Designing a minibinder against a DUF305 domain-containing protein

The target was a DUF305 domain-containing protein from Pseudomonadota.

Target sequence: MTKPWRPKTHLIGPGLLLLVAAVASGPAPAHEGHHHAAAKAAASVAESGFLAENEAAMTKMMDAMSVPPSGDLDRDFVAMMAPHHGGAIDMAVIYLHHGHNEQLKRLAQEIIVTQQQEIAAMQLALGEPPPPSSAAPTQPSPAAR

Starting binder sequence: MKTIEEKFDVLEEFIEEYEDDYDDDDDEGYSALVQSRAYYRSYLLLKAVSGDPEAAGRYVLRQAKEQAKENPDIKVPEELKELFKDV

A model of the two together, with the target as the first chain:
Amino acid sequence: MTKPWRPKTHLIGPGLLLLVAAVASGPAPAHEGHHHAAAKAAASVAESGFLAENEAAMTKMMDAMSVPPSGDLDRDFVAMMAPHHGGAIDMAVIYLHHGHNEQLKRLAQEIIVTQQQEIAAMQLALGEPPPPSSAAPTQPSPAAR
Amino acid sequence: MKTIEEKFDVLEEFIEEYEDDYDDDDDEGYSALVQSRAYYRSYLLLKAVSGDPEAAGRYVLRQAKEQAKENPDIKVPEELKELFKDV
């Protein structure tokens, strides 16, 4: 059995960007909320927990990305991109706890590992010490591990 | 035990041999390959940025160790566990 796609890990990098795009395209206009609230109420308890944890992770990420300009483009890039990576890591961890698809779980594991190291690399590139070596980032704000 | 660089040489050999032997029906083996490549690439990245192979490798192996300890749902290959056992 041969795999026709001799594929590289390229999909993982673009997959992260696609996740951001999906989030950006996910919010329907507020004017559709009347029926989307009813559809949201039909979501299972498990799905509702997943969505709530994701929303907390997104809020935490956006708060951390909201930094004033430093006057240094390189520092501004890291100041915004590191917490953006943190949000992606949080969402991947949340998926591991709720998800059912084994291939997506494997991808989530790779996202966590790769992006933790990219955060460290960004700090090192600025001449800063990397974050302490630690497990996956802290839980979303409403839950402690 | 092994130096940091020797540990990553072992990881590289694991990746090469497993790519030749993995079974499409083996989800655990596929996960091991994907994770091993992610840690190896991270080591190369941090080594390149820092210029310090020992610090880079130690950092990556400590991350892997903490991940395995704190997240039991994330399956870490036994070969990788052996590499970070003493970091």

All structures and binding effects described here were predicted by computation, and none is an experimental observation.

The first candidate carried Y39K/L46S/Y59R, with the first two mutations in binder helix 2 and the third in helix 3. The starting design had no reliable placement on the target, so the old residues had no assignable partners. The candidate ranked worse, and the start remained the parent sequence. Large hydrophobic or aromatic side chains had given way to polar ones, possibly removing useful packing surface, but the candidate's placement was also too uncertain to tell.

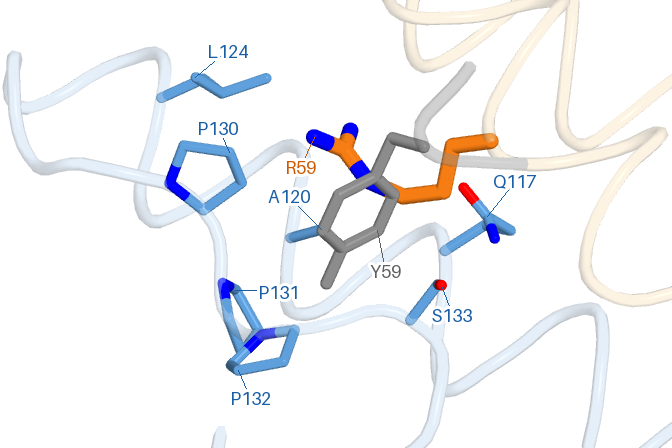
Binder mutation Y59R with target Q117, A120, L124 and P130 to S133, showing the old side chain in gray, the new one in orange and target residues in blue. Only one of the repeated predictions is pictured each time, with dashes for its possible hydrogen bonds; only those that persist from model to model count as bonds in the text.

Next came R37Y/R41Q/V49G, all in helix 2 and again without known contacts. This also ranked worse and was dropped. No dependable pose emerged to explain why, although glycine tends to destabilize helices and losing both arginines changed the charge considerably.

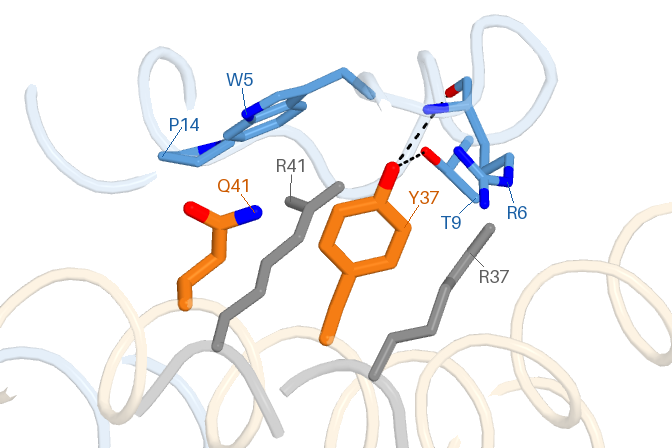
Binder mutations R41Q and R37Y with target W5, R6, T9 and P14.

Y22F/Y30Q/V49F changed a loop residue and two helix 2 residues, none with an established partner. The modelled interface improved, and this became the parent sequence. A credible pose now appeared: binder Q30 lay against target R106, binder F49 covered target A121, L124 and A125, and binder F22 made no consistent contact. Helix 2 thus ran along a target helix, with polar chemistry at one end and hydrophobic chemistry at the other. That match may have helped, but no single mutation could be credited.

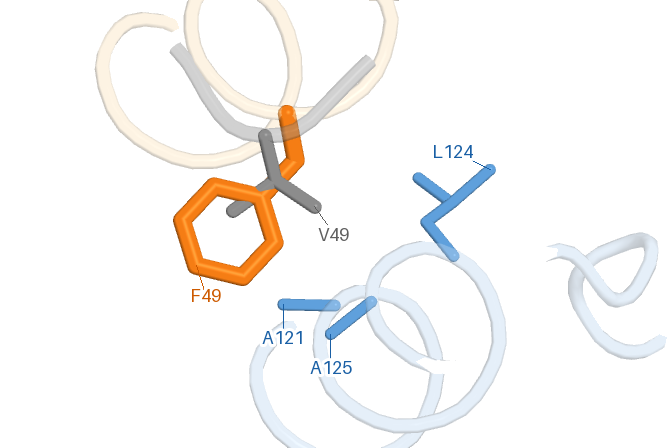
Binder mutation V49F with target A121, L124 and A125.

Y59F removed a hydroxyl group from helix 3. The tyrosine had rested against target A120, P130, P131 and S133, with a hydrogen bond to the P131 backbone and another from its own backbone to S133. The candidate was predicted to bind far worse and was rejected. Its pose became uncertain. Since phenylalanine retains the ring, the hydroxyl's bond to the target loop was probably important for holding the binder in place.

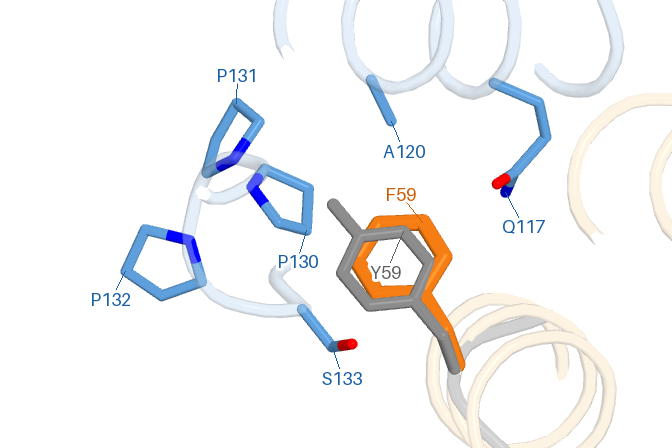
Binder mutation Y59F, overlaid on the parent's pose, with target Q117, A120 and P130 to S133.

In A38F/L45I/R62E, two mutations fell in helix 2, where A38 had touched target V113 and L45 had touched target E118 and A121. R62, in helix 3, had only grazed target S133. The modelled interface deteriorated sharply, and the parent was kept. The candidate had no trustworthy pose. Crowding at position 38 was plausible, though the reshaped side chain at 45 or the reversed charge at 62 could have contributed.

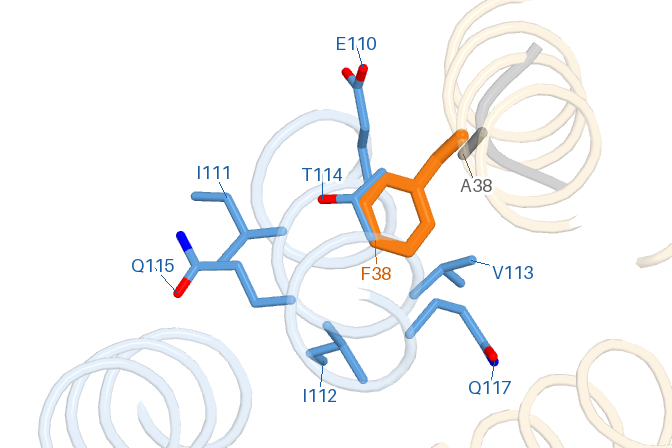
Binder mutation A38F, overlaid on the parent's pose, with target E110 to Q115 and Q117.

A38L then changed only the helix 2 alanine facing target V113. It ranked far worse and was discarded. The model again failed to settle on a pose. Leucine is hydrophobic and favors helices, so size was the likely problem: the two helices seemed to approach too closely here for much more than a methyl group.

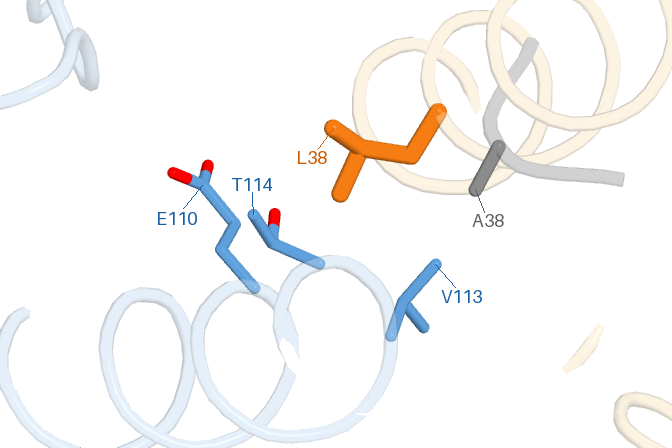
Binder mutation A38L with target E110, V113 and T114.

Q63S shortened a helix 3 residue that had hydrogen-bonded to target Q117 and leaned on target S133. The mutation was predicted to boost binding and was carried forward. Serine kept the Q117 bond while giving up the packing on S133, and binder N71 gained a hydrogen bond to target T138. A shorter polar side chain may have let helix 3 settle more comfortably beside the target loop.

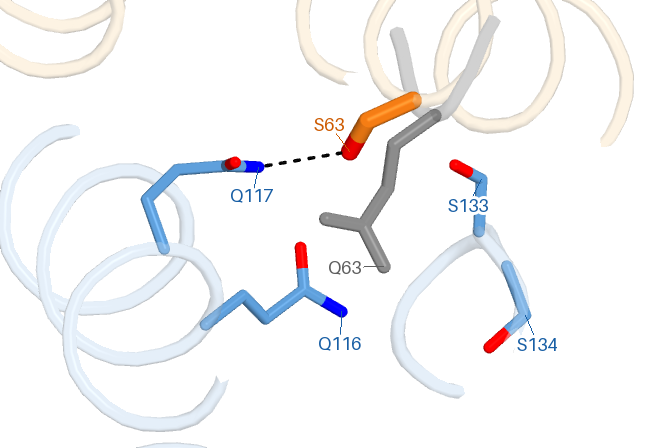
Binder mutation Q63S, with the old binder overlaid on the new pose, beside target Q116, Q117, S133 and S134.

F49V restored the original helix 2 residue where phenylalanine had covered target A121, L124 and A125. The candidate ranked far better and became the parent sequence. Valine still touched L124 and A125. Binder L45 and Y59 gained packing on target E118 and Q117, respectively, and binder S63 gained a backbone hydrogen bond to target S133, while binder S50, E66 and E70 lost contacts. The ring had probably been too bulky for the best fit, and the earlier triple mutant may have advanced despite it.

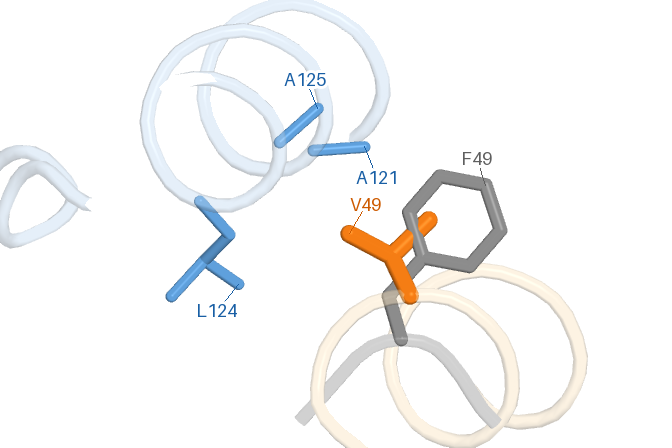
Binder mutation F49V with target A121, L124 and A125.

E19M/R41E/Y59Q touched all three helices. Binder E19 had brushed target K8, binder R41 had formed a salt bridge with target E110, and binder Y59 had lain against target Q117, A120 and the loop from P130 to S133, bonding to that loop. Predicted binding was greatly diminished, so the parent stayed. No reliable pose remained. Placing glutamate opposite glutamate and removing the tyrosine were both plausible causes, and their effects could not be separated.

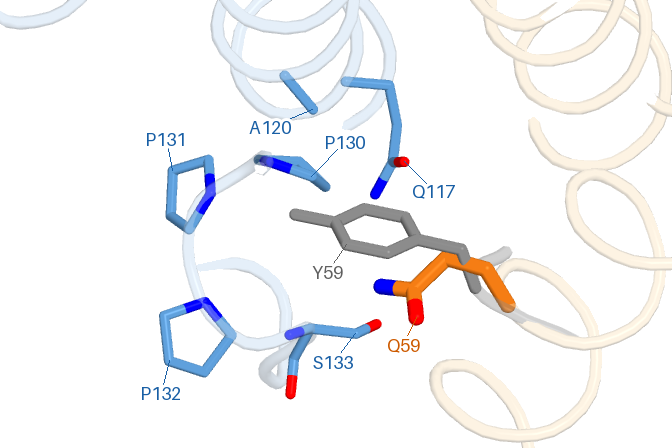
Binder mutation Y59Q, overlaid on the parent's pose, with target Q117, A120 and P130 to S133.

S31L replaced a helix 2 serine that had hydrogen-bonded to target Q109. The modelled interface deteriorated, and the mutation was not kept. Leucine packed against Q109 but could not supply the bond. Helix 3 also rearranged its contacts, losing several with target S133 and gaining others along S134 to A136. A small polar residue seemed better suited to this glutamine than a larger, greasy one.

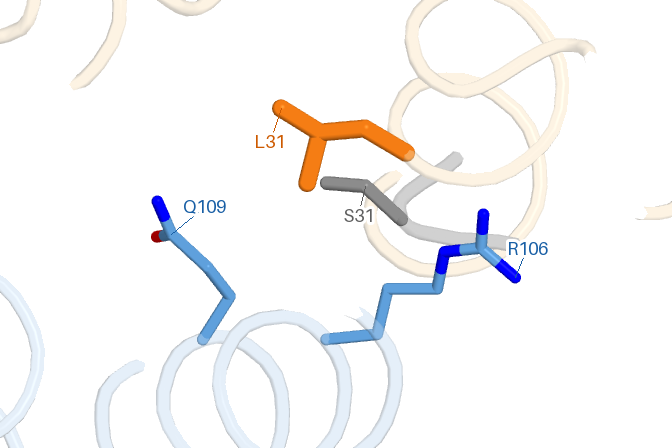
Binder mutation S31L with target R106 and Q109.

V34T put a hydroxyl in place of a methyl group in helix 2, where valine had touched target R106 and E110. This candidate was predicted to bind worse and was set aside. The pose shifted, threonine touched only E110, and binder S63 lost its hydrogen bonds to target S133 and S134. In this sequence, the small change apparently disturbed how the whole binder sat.

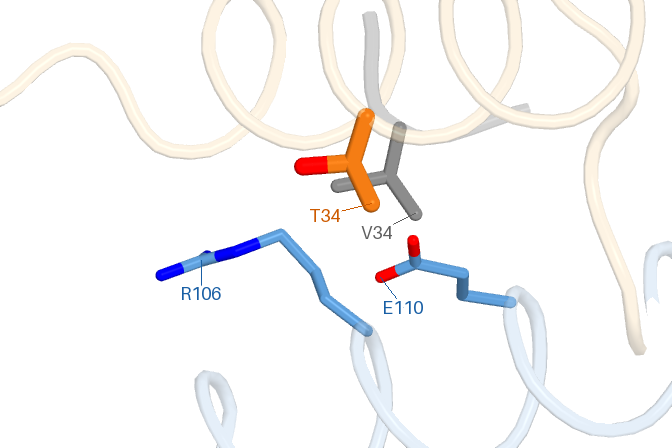
Binder mutation V34T with target R106 and E110.

D20E/S42A/A48D followed. D20, in helix 1, had formed a salt bridge with target R6; in helix 2, S42 had touched target Q117 and A48 had no regular partner. The candidate ranked far worse, leaving the parent unchanged. Binder E20 lost the salt bridge, A42 still touched Q117, and D48 found no partner. The binder moved, reaching target Q116 and L96 while its Y59 and S63 each lost a hydrogen bond to the target loop. That displacement may explain the decline, but its cause was unresolved.

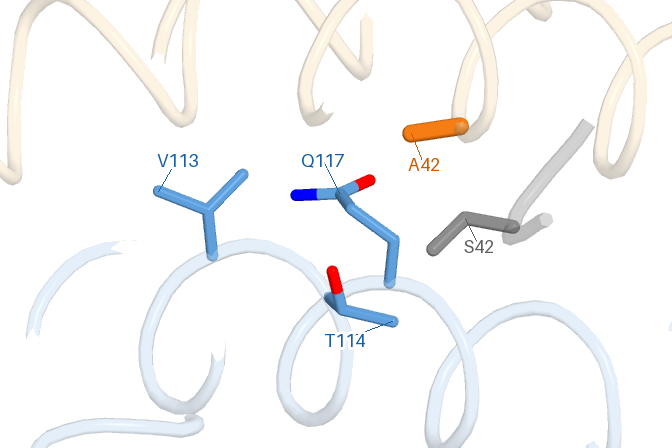
Binder mutation S42A with target V113, T114 and Q117.

F14W/S42K/E66M changed one residue in each helix. F14 had no lasting target contact, whereas S42 had touched target Q117 and E66 had touched target A135. The modelled interface deteriorated severely, and the candidate was dropped. Its placement was uncertain. Lysine may have crowded the space beside Q117, although methionine's loss of polarity or tryptophan's effect on the binder's fold could also have mattered.

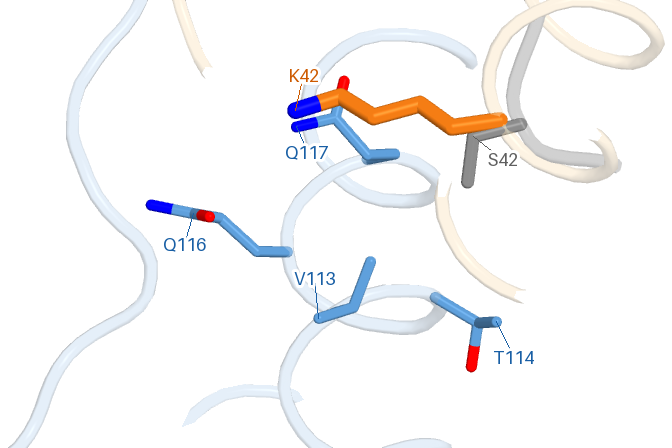
Binder mutation S42K, overlaid on the parent's pose, with target V113, T114, Q116 and Q117.

E28D/V34T/Q67N combined two helix 2 mutations with one in helix 3. E28 had no stable partner, V34 had touched target R106 and E110, and Q67 had touched target A135. The combination was predicted to bind better and became the parent sequence. Binder D28 still had no partner, but T34 now held both of valine's contacts. Binder N67 packed on target A135 and A136 and hydrogen-bonded to the A136 backbone. Binder E66 also gained a bond to target S133, although Y59 lost its backbone bond there. Because V34T alone had ranked worse, its companions probably compensated for it or changed its setting. The shorter amide at 67 was a plausible contributor, but was never tested alone.

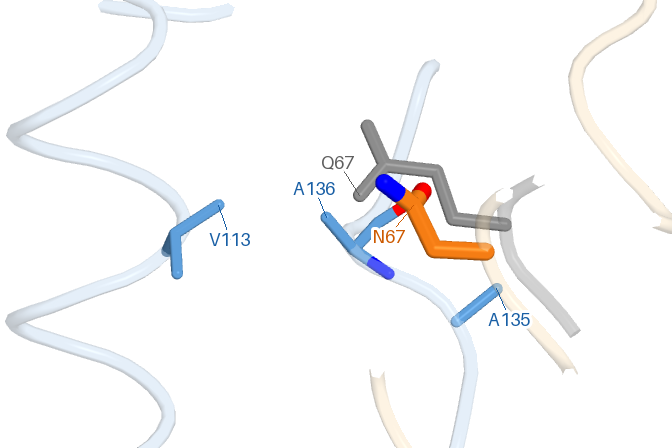
Binder mutation Q67N with target V113, A135 and A136.

E70I placed a hydrophobic residue in helix 3, where glutamate had rested against target A135. It ranked far worse and was rejected. Isoleucine still touched A135, but binder E66 lost its hydrogen bonds to target S133 and the S134 backbone. The branched side chain may have disturbed the local fit, so retaining its own contact was not enough.

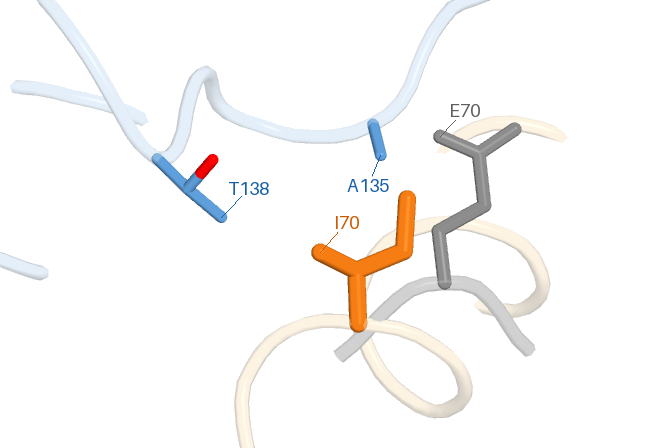
Binder mutation E70I with target A135 and T138.

D24S removed a charge from a binder loop residue that had only skimmed target R106. Predicted binding was essentially unchanged, and the parent was retained. Serine had no steady partner, binder E66 gained packing on target S133, and binder D27 no longer sat close to the like-charged target E102. These differences were apparently minor or offset one another.

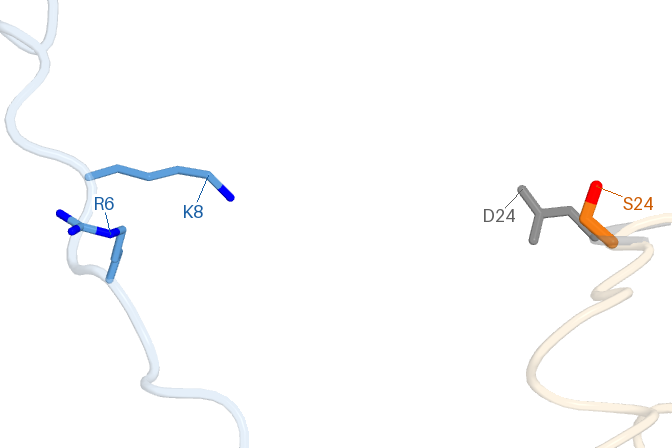
Binder mutation D24S with target R6 and K8.

In F22D/A38E/E66Q, loop residue F22 had no regular partner, and helix 2 residue A38 had fitted against target E110 and V113. E66, in helix 3, had packed on target S134 and A135 and hydrogen-bonded to S133 and the S134 backbone. The candidate was predicted to bind far worse and was discarded. It had no dependable pose. Glutamate at 38 would add bulk and negative charge beside E110, a likely difficulty, though the other mutations could not be cleared.

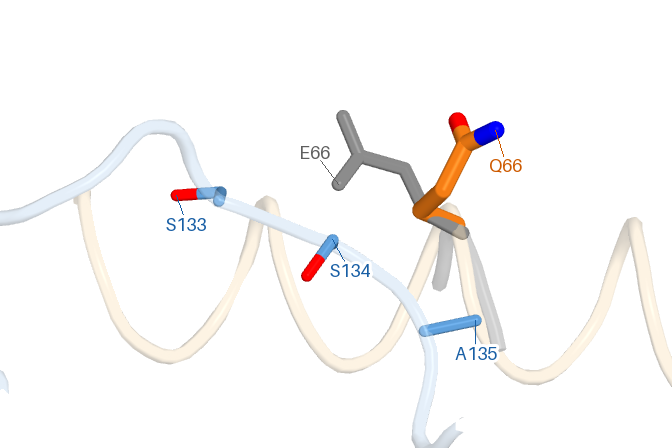
Binder mutation E66Q with target S133, S134 and A135.

A38F was then tried alone, replacing the alanine against target E110 and V113. The modelled interface deteriorated greatly, and the parent stood. Once more the pose was unresolved. Together with the leucine result, this supported the inference that position 38 had little room to spare.

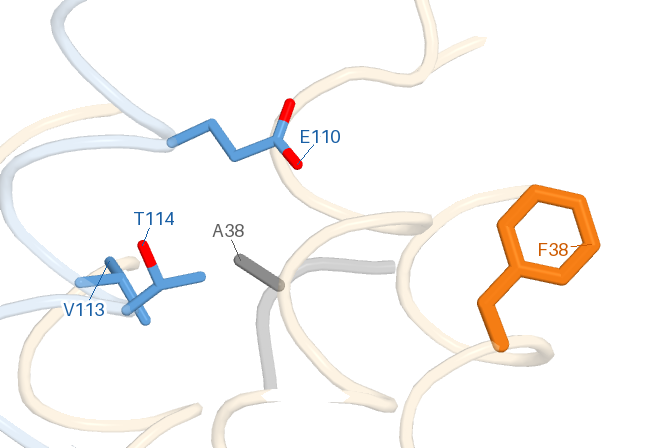
Binder mutation A38F, overlaid on the parent's pose, with target E110, V113 and T114.

D24E lengthened the loop aspartate that had made glancing contact with target R106. It ranked worse and was not adopted. Glutamate found no consistent partner, while binder N71 gained packing on target T138. The contacts did not explain the decline, though a loop preference for short side chains would also fit the serine result.

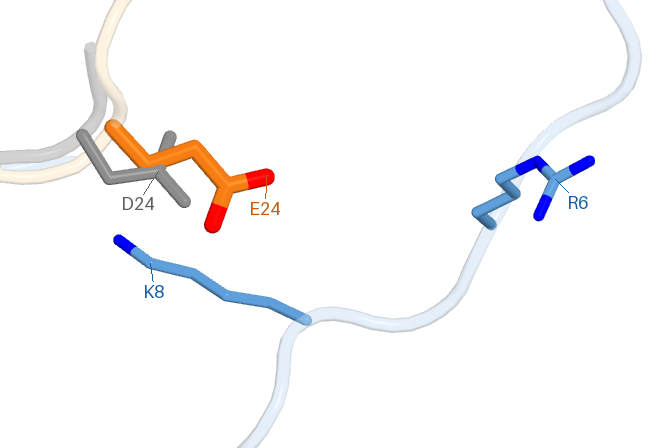
Binder mutation D24E with target R6 and K8.

The best design overall carried Y22F/E28D/Y30Q/V34T/Q63S/Q67N. It ranked far better than the start and had a confidently predicted interface.

Final binder sequence: MKTIEEKFDVLEEFIEEYEDDFDDDDDDGQSALTQSRAYYRSYLLLKAVSGDPEAAGRYVLRSAKENAKENPDIKVPEELKELFKDV

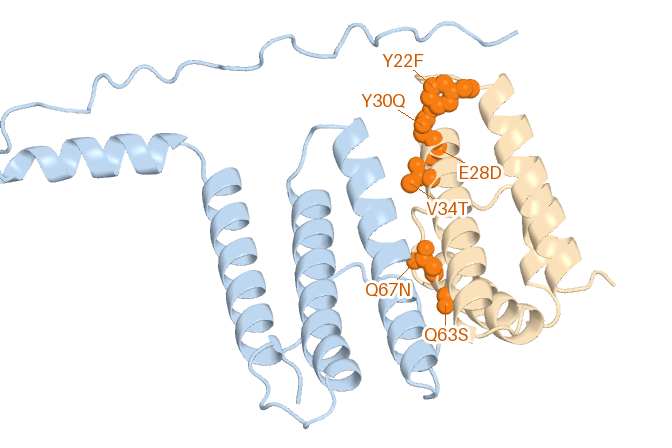
The whole final complex, with the target in pale blue, the binder in pale orange and side chains that differ from the start as orange spheres.

For this target, the predictions favor a binder that lays helix 2 along the target helix from R106 to A125. At the polar end, binder Q30 bonded to target R106, binder T34 touched target R106 and E110, and binder R41 paired with E110. In the middle, the clearest preference was for a very small residue, alanine, at binder position 38 against target V113, with binder Y39 alongside and S42 against target Q117. At the far end, binder L45, L46 and V49 supplied aliphatic packing around target A121, L124 and A125, with valine preferred to phenylalanine at 49.

On helix 3, the predictions favor tyrosine at 59, packing on target A120 and P130 and bonding to the P131 backbone, and serine at 63, bonding to target Q117. Polar binder residues E66, N67 and E70 lined the target loop from S133 to A136, the first two supplying hydrogen bonds. The changes to avoid, according to single mutations, are added bulk at binder positions 38 and 49, loss of the Y59 hydroxyl, leucine at 31, isoleucine at 70 and glutamate at 24. Threonine at 34 was favored only in combination, and the preferences at 30, 41, 42, 45, 46, 66 and 67 remain less certain because those positions were never varied alone.